# Fitting a nanobody to the tryptophan synthase alpha chain

An arginine stands on a helix of the target, the tryptophan synthase alpha chain from Chloroflexota, with small alanines beside it and a leucine on a neighboring helix. Its long hydrocarbon stem offers a surface to lean on, but its tip carries a positive charge. How should a nanobody fit around it?

Target sequence: MNRIDAAFAARPAFMPYFPLGYPTPEISVDVIEALAKNGADLIEVGVPFSDPLADGPVIQRATQIALQNGMTVARALAAVRELRARGVTIPLVLMSYYNPLMAASRGLPRLALDAAHAGADGFIVPDLPPEEAAEFEAAINPLPQIRMLAPTTPAQRIHTITQNARGFLYLVSLTGVTGARHHLPEGLPDFVARVRAVQTRHGASLALCVGFGISTPEQARAVGQLADGVIVGSACVKTVGEAPDPARAAGAFARAFKAAIADLTGL

Starting nanobody: QLQLVESGGGLVQAGGSMRLSCAASGSNIYDVMGWHRQAPGKQRELVAAIMLSWPVYDDSVKGRFTISRDNTKNTVYLQMNSLKVEDTAVYYCARRWIHSRSIFDYWGQGTQVTVSS

A model of the two together, with the target as the first chain:
Amino acid sequence: MNRIDAAFAARPAFMPYFPLGYPTPEISVDVIEALAKNGADLIEVGVPFSDPLADGPVIQRATQIALQNGMTVARALAAVRELRARGVTIPLVLMSYYNPLMAASRGLPRLALDAAHAGADGFIVPDLPPEEAAEFEAAINPLPQIRMLAPTTPAQRIHTITQNARGFLYLVSLTGVTGARHHLPEGLPDFVARVRAVQTRHGASLALCVGFGISTPEQARAVGQLADGVIVGSACVKTVGEAPDPARAAGAFARAFKAAIADLTGL
Amino acid sequence: QLQLVESGGGLVQAGGSMRLSCAASGSNIYDVMGWHRQAPGKQRELVAAIMLSWPVYDDSVKGRFTISRDNTKNTVYLQMNSLKVEDTAVYYCARRWIHSRSIFDYWGQGTQVTVSS
Repeated sequence: MNRIDAAFAARPAFMPYFPLGYPTPEISVDVIEALAKNGADLIEVGVPFSDPLADGPVIQRATQIALQNGMTVARALAAVRELRARGVTIPLVLMSYYNPLMAASRGLPRLALDAAHAGADGFIVPDLPPEEAAEFEAAINPLPQIRMLAPTTPAQRIHTITQNARGFLYLVSLTGVTGARHHLPEGLPDFVARVRAVQTRHGASLALCVGFGISTPEQARAVGQLADGVIVGSACVKTVGEAPDPARAAGAFARAFKAAIADLTGL
Repeated sequence: QLQLVESGGGLVQAGGSMRLSCAASGSNIYDVMGWHRQAPGKQRELVAAIMLSWPVYDDSVKGRFTISRDNTKNTVYLQMNSLKVEDTAVYYCARRWIHSRSIFDYWGQGTQVTVSS
């Protein structure tokens, strides 16, 4: 059983994001270690890229600082290896845009070998949809590319995208801004229900993980009542990265978010 | 505590209609609710399932059967139209817990549907 499958044995999972190289390369490793050891069930590890269209202004600023600090794909893999040496055993999934992965490697098969040897568990590549991903997915096998779905994804495409998917399914918002009722983003229950119904029809049960509308432990709890994983991005980067002691803040952040969802796992 | 109680089964002529009900006391509104059937000598198979307002159907019943859910009564329905002899089976109401890694994890006792030619 791979690490990702094991992480979803108890649902919902807490899944913070943090970019490597921010505020410094060493501090980012300390932060990710603290998140892992204080309640994170899976961590999305950001590989910085200079695309100004990255997620939201908080993550964009963190990414720019990481690039100024000299972060590269190769150094990100070295950081993953260091996290494993420090005893981090939960899944570490690399989040990167496609061009840095292509530019930094001596080819995709070499990138895949290096990522596996470092201890990475898979890839999230937001600018590479499944229809364009055949060459990439073949090259990185057996590591999965995490597939993404948006509220605008047509029903037929939901089946196509989820067929043969591995790891988990990443539910995203195209707008990034949602109205909330009782800490739930508007439209989220309907979106989850649509995807879950398609999974049920085809006998699939990959975890459905939500990465929008979550800034507080209370919001994470509300989302966790209907999703299998709660992904916390900009709130984690802002709260932890701007703290006087980021590693200590990371531990407290992880404990608070994990505590908010802990009793949902079938108690 | 969760209880699933089916009703509405019986004997019907081919071409006829029948409506099954499942009283689902103790279920969560986010659970997936479904109907499965098992014909003599065959494996249990999914007929239809619903989460909130989103239904899915097996190809063999699509266009003939309709699953629906009344959350105020905590009840799931299966409207079966244009029934065929091959629809004869025991029909089970089932629940898939929202966080379950596997398929349906709680089952009713079943109700017999017999379609005569």

All structures and outcomes here are computed predictions, and none comes from an experiment. Residues are numbered sequentially along each chain, without an antibody numbering scheme.

That arginine is the target's R196. The binder's CDR2 loop lies along the same helix, from P189 to R201, while its CDR3 reaches toward the target's L226 and the loops bearing R11 and D228. Each mutant is made from the template, meaning the best design so far, and is compared with it.

## 1. I98Y

What happens when the isoleucine at CDR3 position 98 becomes tyrosine? The mutant comes out far behind in the prediction. I98 rests against the target's L226, one aliphatic side chain on another, whereas with Y98 the binder cannot be placed with confidence. A large ring with a polar tip may be more than this spot can hold.

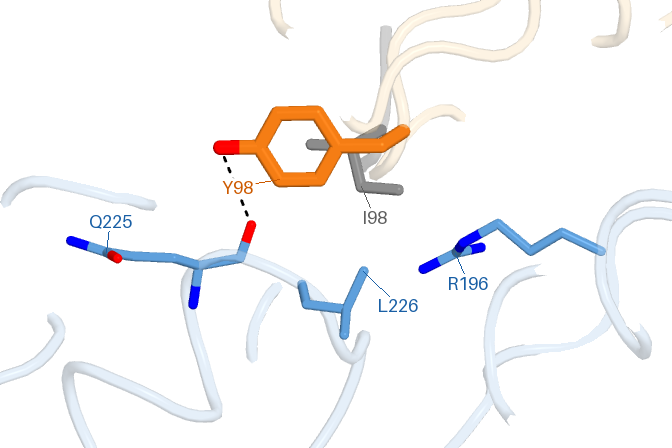
I98Y near the target's R196, Q225 and L226, with the old side chain gray, the new one orange and target residues blue. These views use one predicted model apiece and draw its polar contacts as dashes; the discussion ignores those that don't recur across predictions.

## 2. W54D

Can aspartate stand in for the tryptophan of CDR2? In the prediction, W54D falls far behind. W54 covers the target's D190, A193 and R194 and hydrogen bonds to D190, while the mutant has no reliable placement. Aspartate gives up the broad ring and would bring a negative charge close to D190, and either could account for the loss.

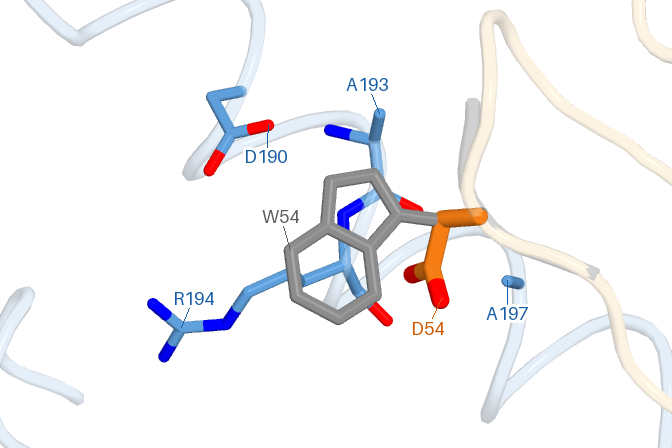
W54D laid onto the template's pose, beside the target's D190, A193, R194 and A197.

## 3. R101Y

How does a tyrosine fare in place of the binder's R101? It comes out far behind the template. The arginine lies against the target's A9 and R11, and its backbone hydrogen bonds to S205. With tyrosine, the modelled complex is uncertain. Perhaps a slender, flexible chain with a polar end follows this loop surface better than a rigid ring can.

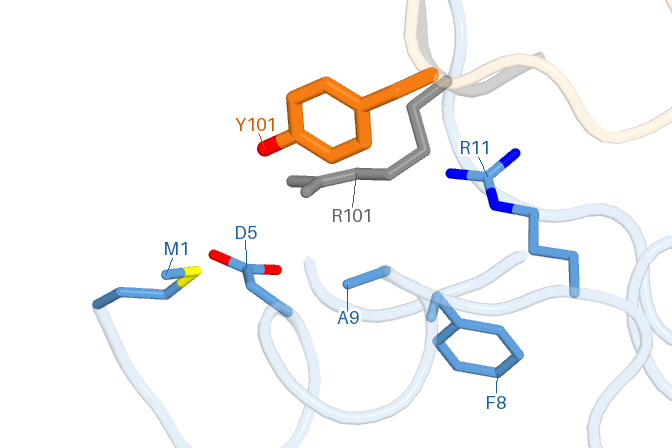
R101Y with the target's M1, D5, F8, A9 and R11.

## 4. H99Y

Suppose the binder's H99 trades its ring for that of tyrosine: what follows? The prediction puts this mutant far behind. H99 nestles against the target's R11 and P12, hydrogen bonding to D228 and the backbone of G224. No dependable arrangement emerges for Y99, probably because the longer side chain cannot put a polar group where histidine holds its nitrogens.

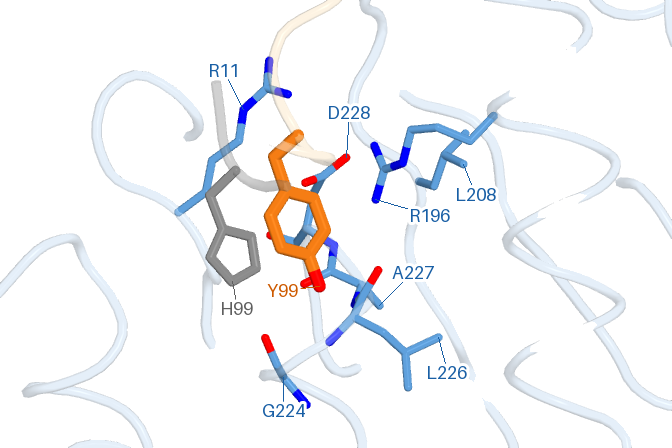
H99Y laid onto the template's pose, among target residues including R11, G224 and D228.

## 5. H99M

What about a flexible methionine at the same position? H99M also comes out far behind, and its position on the target is unresolved. Methionine could in principle bend to meet the target's R11 and P12, but its side chain has no donor for G224 or D228. This suggests that filling the space is only part of histidine's job.

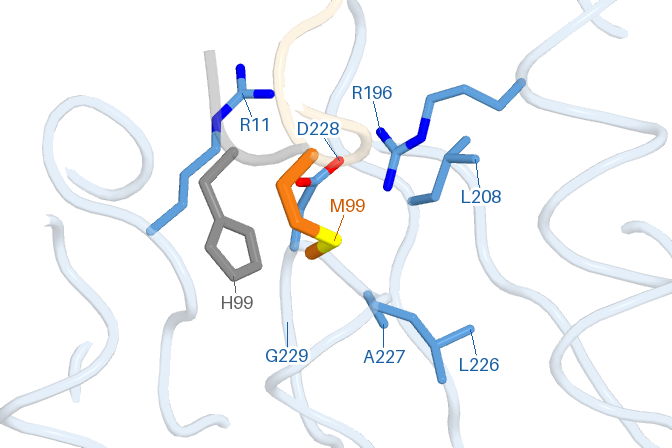
H99M laid onto the template's pose, near target residues including R11, L208 and D228.

## 6. V32Y

In CDR1, what does exchanging valine for tyrosine do? It leaves the mutant far behind in the prediction. V32 only grazes the target's R196 and T200, yet the larger Y32 yields no trustworthy complex. A light contact need not mean spare room, and the ring may crowd the helix or the binder's own loops.

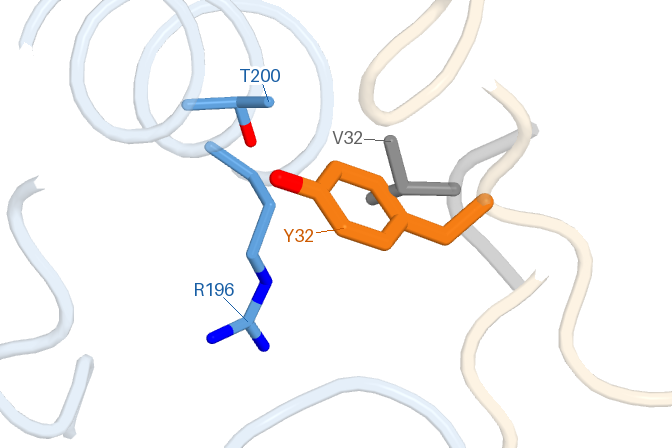
V32Y laid onto the template's pose, next to the target's R196 and T200.

## 7. F104Y

Where does one added hydroxyl, on the binder's F104, leave the design? F104Y comes out behind, though by less than the earlier mutants. Phenylalanine leans on the target's T200, and with tyrosine the docking becomes doubtful. A hydroxyl is costly to bury without a partner, which is one possible reason, but the contacts do not settle it.

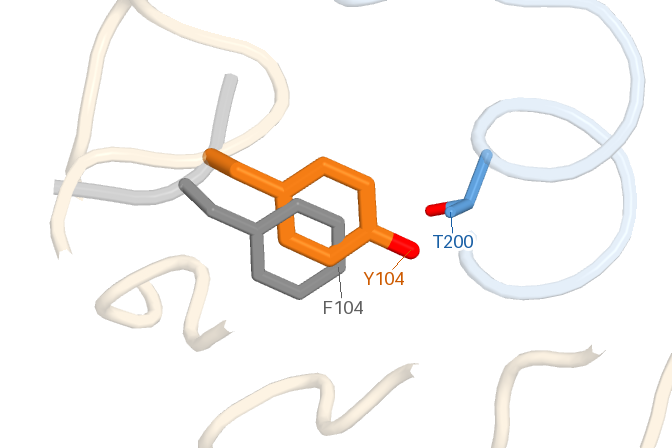
F104Y beside the target's T200.

## 8. I98L

Does it matter if the binder's I98 becomes its isomer, leucine? It does: this mutant lands far behind in the prediction. Isoleucine's contact with the target's L226 gives way to a complex too uncertain to interpret. Since the two side chains are equal in size, shape is the likely cause. Isoleucine branches next to the backbone, and leucine one carbon farther out.

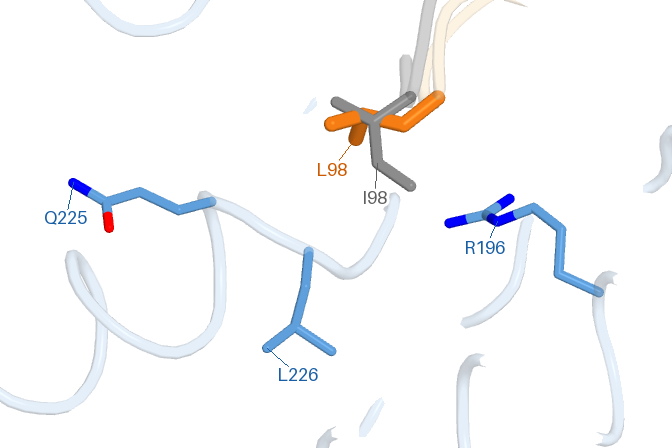
I98L with the target's R196, Q225 and L226.

## 9. S100L

And if leucine replaces the serine at CDR3 position 100? The prediction ranks S100L far behind. Serine just brushes the target's R11, and the leucine mutant finds no convincing fit. So slight a contact hardly explains the loss, although a small polar residue may help the loop hold its shape between H99 and R101.

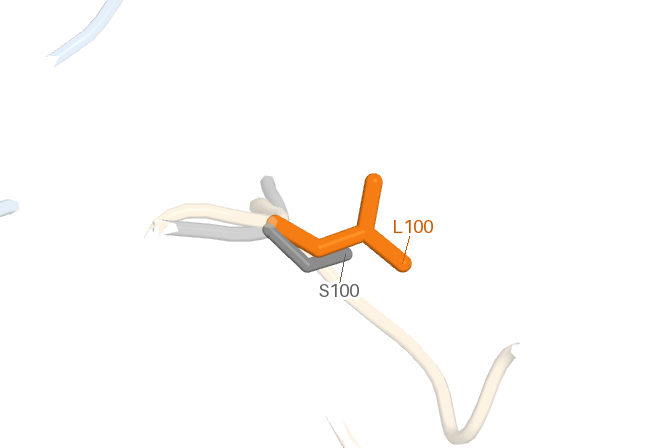
S100L, with no target residue close enough to be drawn.

## 10. I98V

What does valine do at the binder's position 98? I98V comes out ahead in the prediction and becomes the template. V98 keeps isoleucine's contact with the target's L226, and the binder's V32 now settles against the target's R196.

Valine retains the branch next to the backbone and is one carbon smaller. Taken with tyrosine and leucine, it suggests that this position suits a compact, beta-branched side chain, which may let neighboring residues approach the helix.

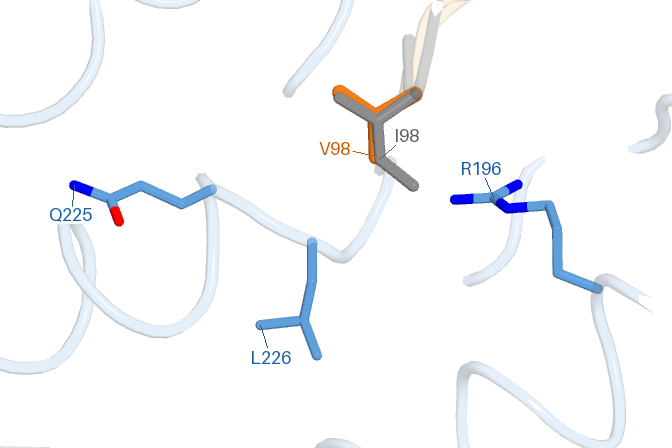
I98V with the target's R196, Q225 and L226.

## 11. S100P

With V98 in place, how does CDR3 take a proline at position 100? The mutant ends up far behind the new template. Serine's only contact is a glancing one with the target's R11, but proline leaves the whole placement in doubt. It restricts the backbone and removes an amide hydrogen. Like leucine, it also lacks a hydroxyl, so both may disturb a loop shape that serine supports.

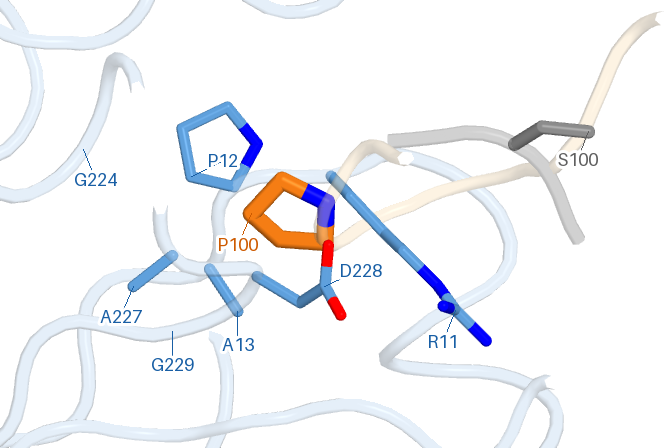
S100P laid onto the template's pose, near target residues including R11, P12 and D228.

## 12. H99R

Would arginine serve in place of the binder's H99? By the prediction, it comes out far behind. Arginine could donate hydrogen bonds to the target's G224 and D228, as histidine does, but no credible complex forms. It is much longer and would carry positive charge toward the target's R11. All three replacements point to a need for histidine's combination of compact shape and polar atoms.

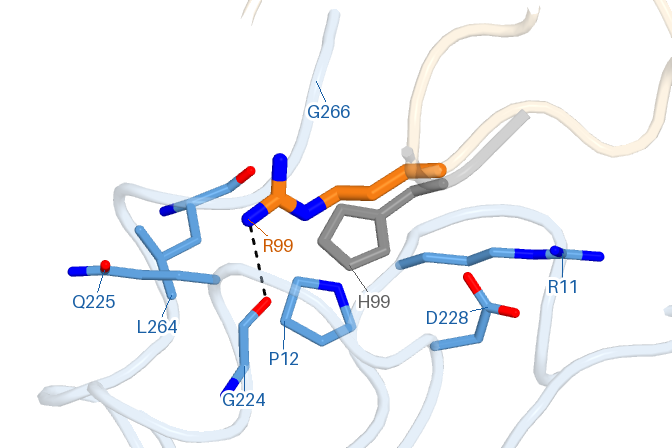
H99R among target residues including R11, P12, G224 and D228.

## 13. M51A

What comes of shortening the methionine of CDR2 to alanine? The prediction places M51A ahead, and it joins V98 in the template. M51 lies against the target's A193 and R196, whereas A51 meets A193 and A197. The binder's W54 also gains a hydrogen bond to the backbone of the target's D190.

The target's two alanines sit one helical turn apart and form a low, nonpolar patch. A methyl group plausibly matches that patch and lets CDR2 lie closer.

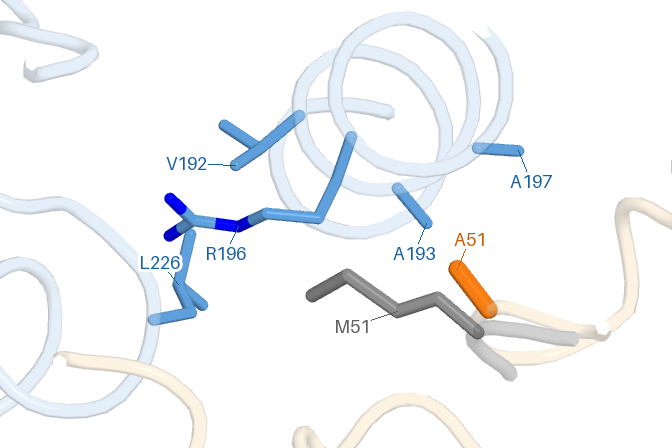
M51A with the target's V192, A193, R196, A197 and L226.

## 14. S53G

Two residues along, what is the effect of turning serine into glycine? This mutant comes out far behind in the prediction. S53 skims the target's D190, and G53 makes no consistent contact. The binder shifts, losing the salt bridge from its D59 to the target's R201 and the contact of its W97 with the target's T265. Glycine's extra freedom may loosen CDR2, with consequences across the interface.

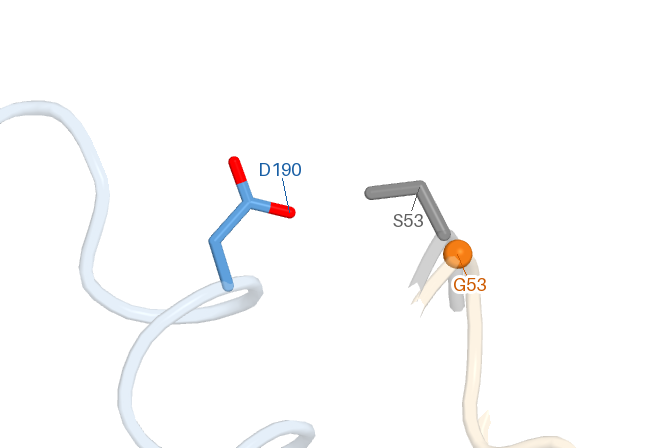
S53G beside the target's D190.

## 15. W54Y and W97G

What if two binder tryptophans change together, W54 to tyrosine and W97 to glycine? The pair comes out ahead in the prediction, and both pass into the template. Y54 covers the target's D190, A193 and R194, though without tryptophan's hydrogen bond to the D190 backbone. W97 rests on the target's T265 and G266, while G97 scarcely reaches L267.

Elsewhere, the binder's R101 picks up contact with the target's R11, its Y30 leaves Q225, and its H99 loses the hydrogen bond to D228. Tyrosine may preserve enough aromatic surface while glycine lets CDR3 adjust, but neither change is tried alone, so neither can take the credit.

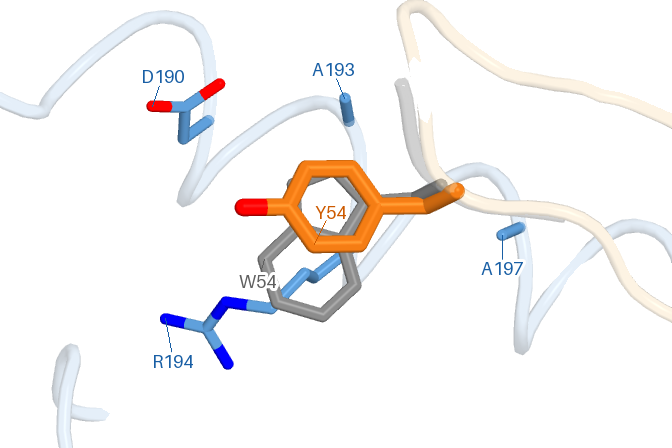
W54Y with the target's D190, A193, R194 and A197.

## 16. R101L

How does leucine compare with arginine at the binder's position 101? R101L trails far behind in the prediction. Leucine still touches the target's A9 and R11, but its backbone no longer hydrogen bonds to S205. Meanwhile the binder's R96 moves away from the target's R11 and R196 and hydrogen bonds to T200 and the backbone of A204. Those bonds evidently do not compensate. As with tyrosine, nonpolar bulk seems a poor substitute for arginine's reach and polar tip.

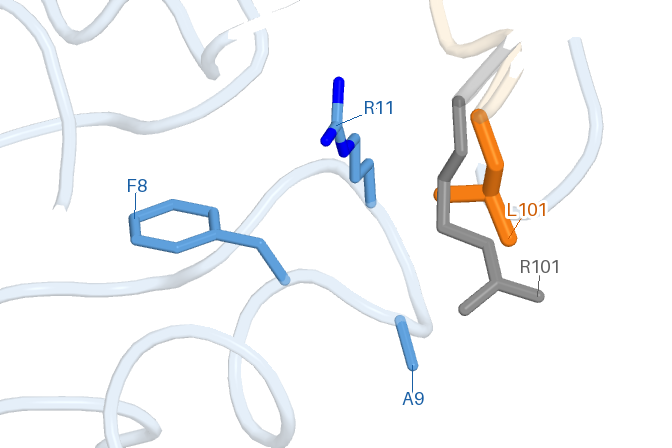
R101L with the target's F8, A9 and R11.

## 17. I103G

What happens when the binder's I103 becomes glycine? The mutant comes out ahead in the prediction and takes over as the template. Isoleucine presses on the target's G203, A204 and S205, while glycine only brushes S205. The binder's H99 gains contact with the target's D228. Its R96 hydrogen bonds to the target's T200 and A204 backbone, moving off R11 and no longer pressing on R196.

Removing bulk may let CDR3 settle against the target's loop. However, R96 rearranges in the same way in R101L, so that movement alone cannot explain the gain.

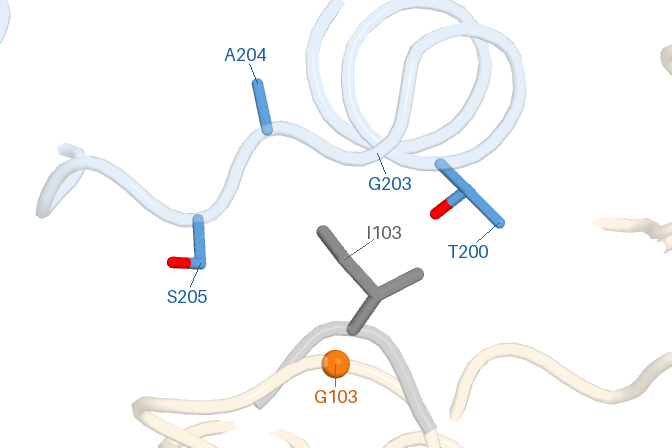
I103G with the target's T200, G203, A204 and S205.

## The resulting design

The best design carries M51A, W54Y, W97G, I98V and I103G. It comes out far ahead of the starting nanobody in the prediction, and its interface is modelled with confidence.

Final sequence: QLQLVESGGGLVQAGGSMRLSCAASGSNIYDVMGWHRQAPGKQRELVAAIALSYPVYDDSVKGRFTISRDNTKNTVYLQMNSLKVEDTAVYYCARRGVHSRSGFDYWGQGTQVTVSS

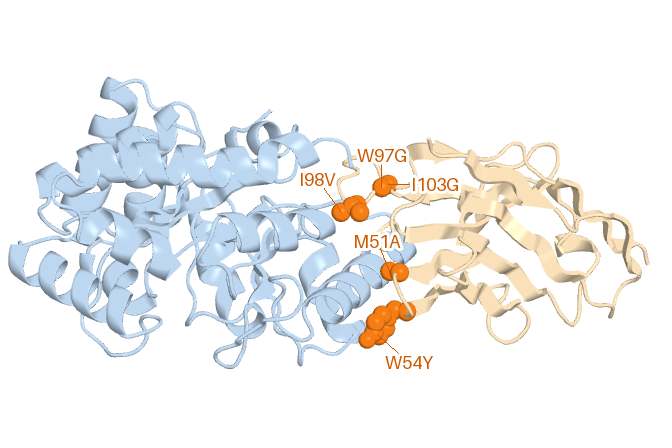
The whole final complex, with the target pale blue, the binder pale orange and side chains that differ from the start as orange spheres.

## What does this target want from a binder?

Along the helix bearing the target's R196, the predictions favor small nonpolar side chains flanked by larger ones. The binder's A51 meets A193 and A197, and its V32 meets R196 and T200. Around them, the binder's L52, V56 and F104 supply hydrophobic contact, and an aromatic ring at position 54 covers D190, A193 and R194. The target's R201 takes a salt bridge from the binder's D59 and a hydrogen bond with the backbone of its Y57.

In CDR3, the predictions favor precise shapes and hydrogen bonds. Valine at 98 joins the binder's Y30 on the target's L226, while its backbone bonds to R196. Histidine at 99 fits among the target's R11, P12, D228 and L267 and bonds to the backbones of G224, A227 and L267. Arginine at 101 links the target's A9, R11 and S205. Arginine at 96 bonds to the target's Q199, T200 and A204, despite the like charge of R196 nearby. Glycine is preferred at 103, and is accommodated at 97 alongside Y54.

The predictions argue against a large ring at binder position 32, tyrosine or leucine at 98, aspartate at 54 and an added hydroxyl at 104. They also disfavor every replacement tried for the binder's H99 and R101. Its serines at 53 and 100 are best kept too, probably because they help shape the loops that make the contacts.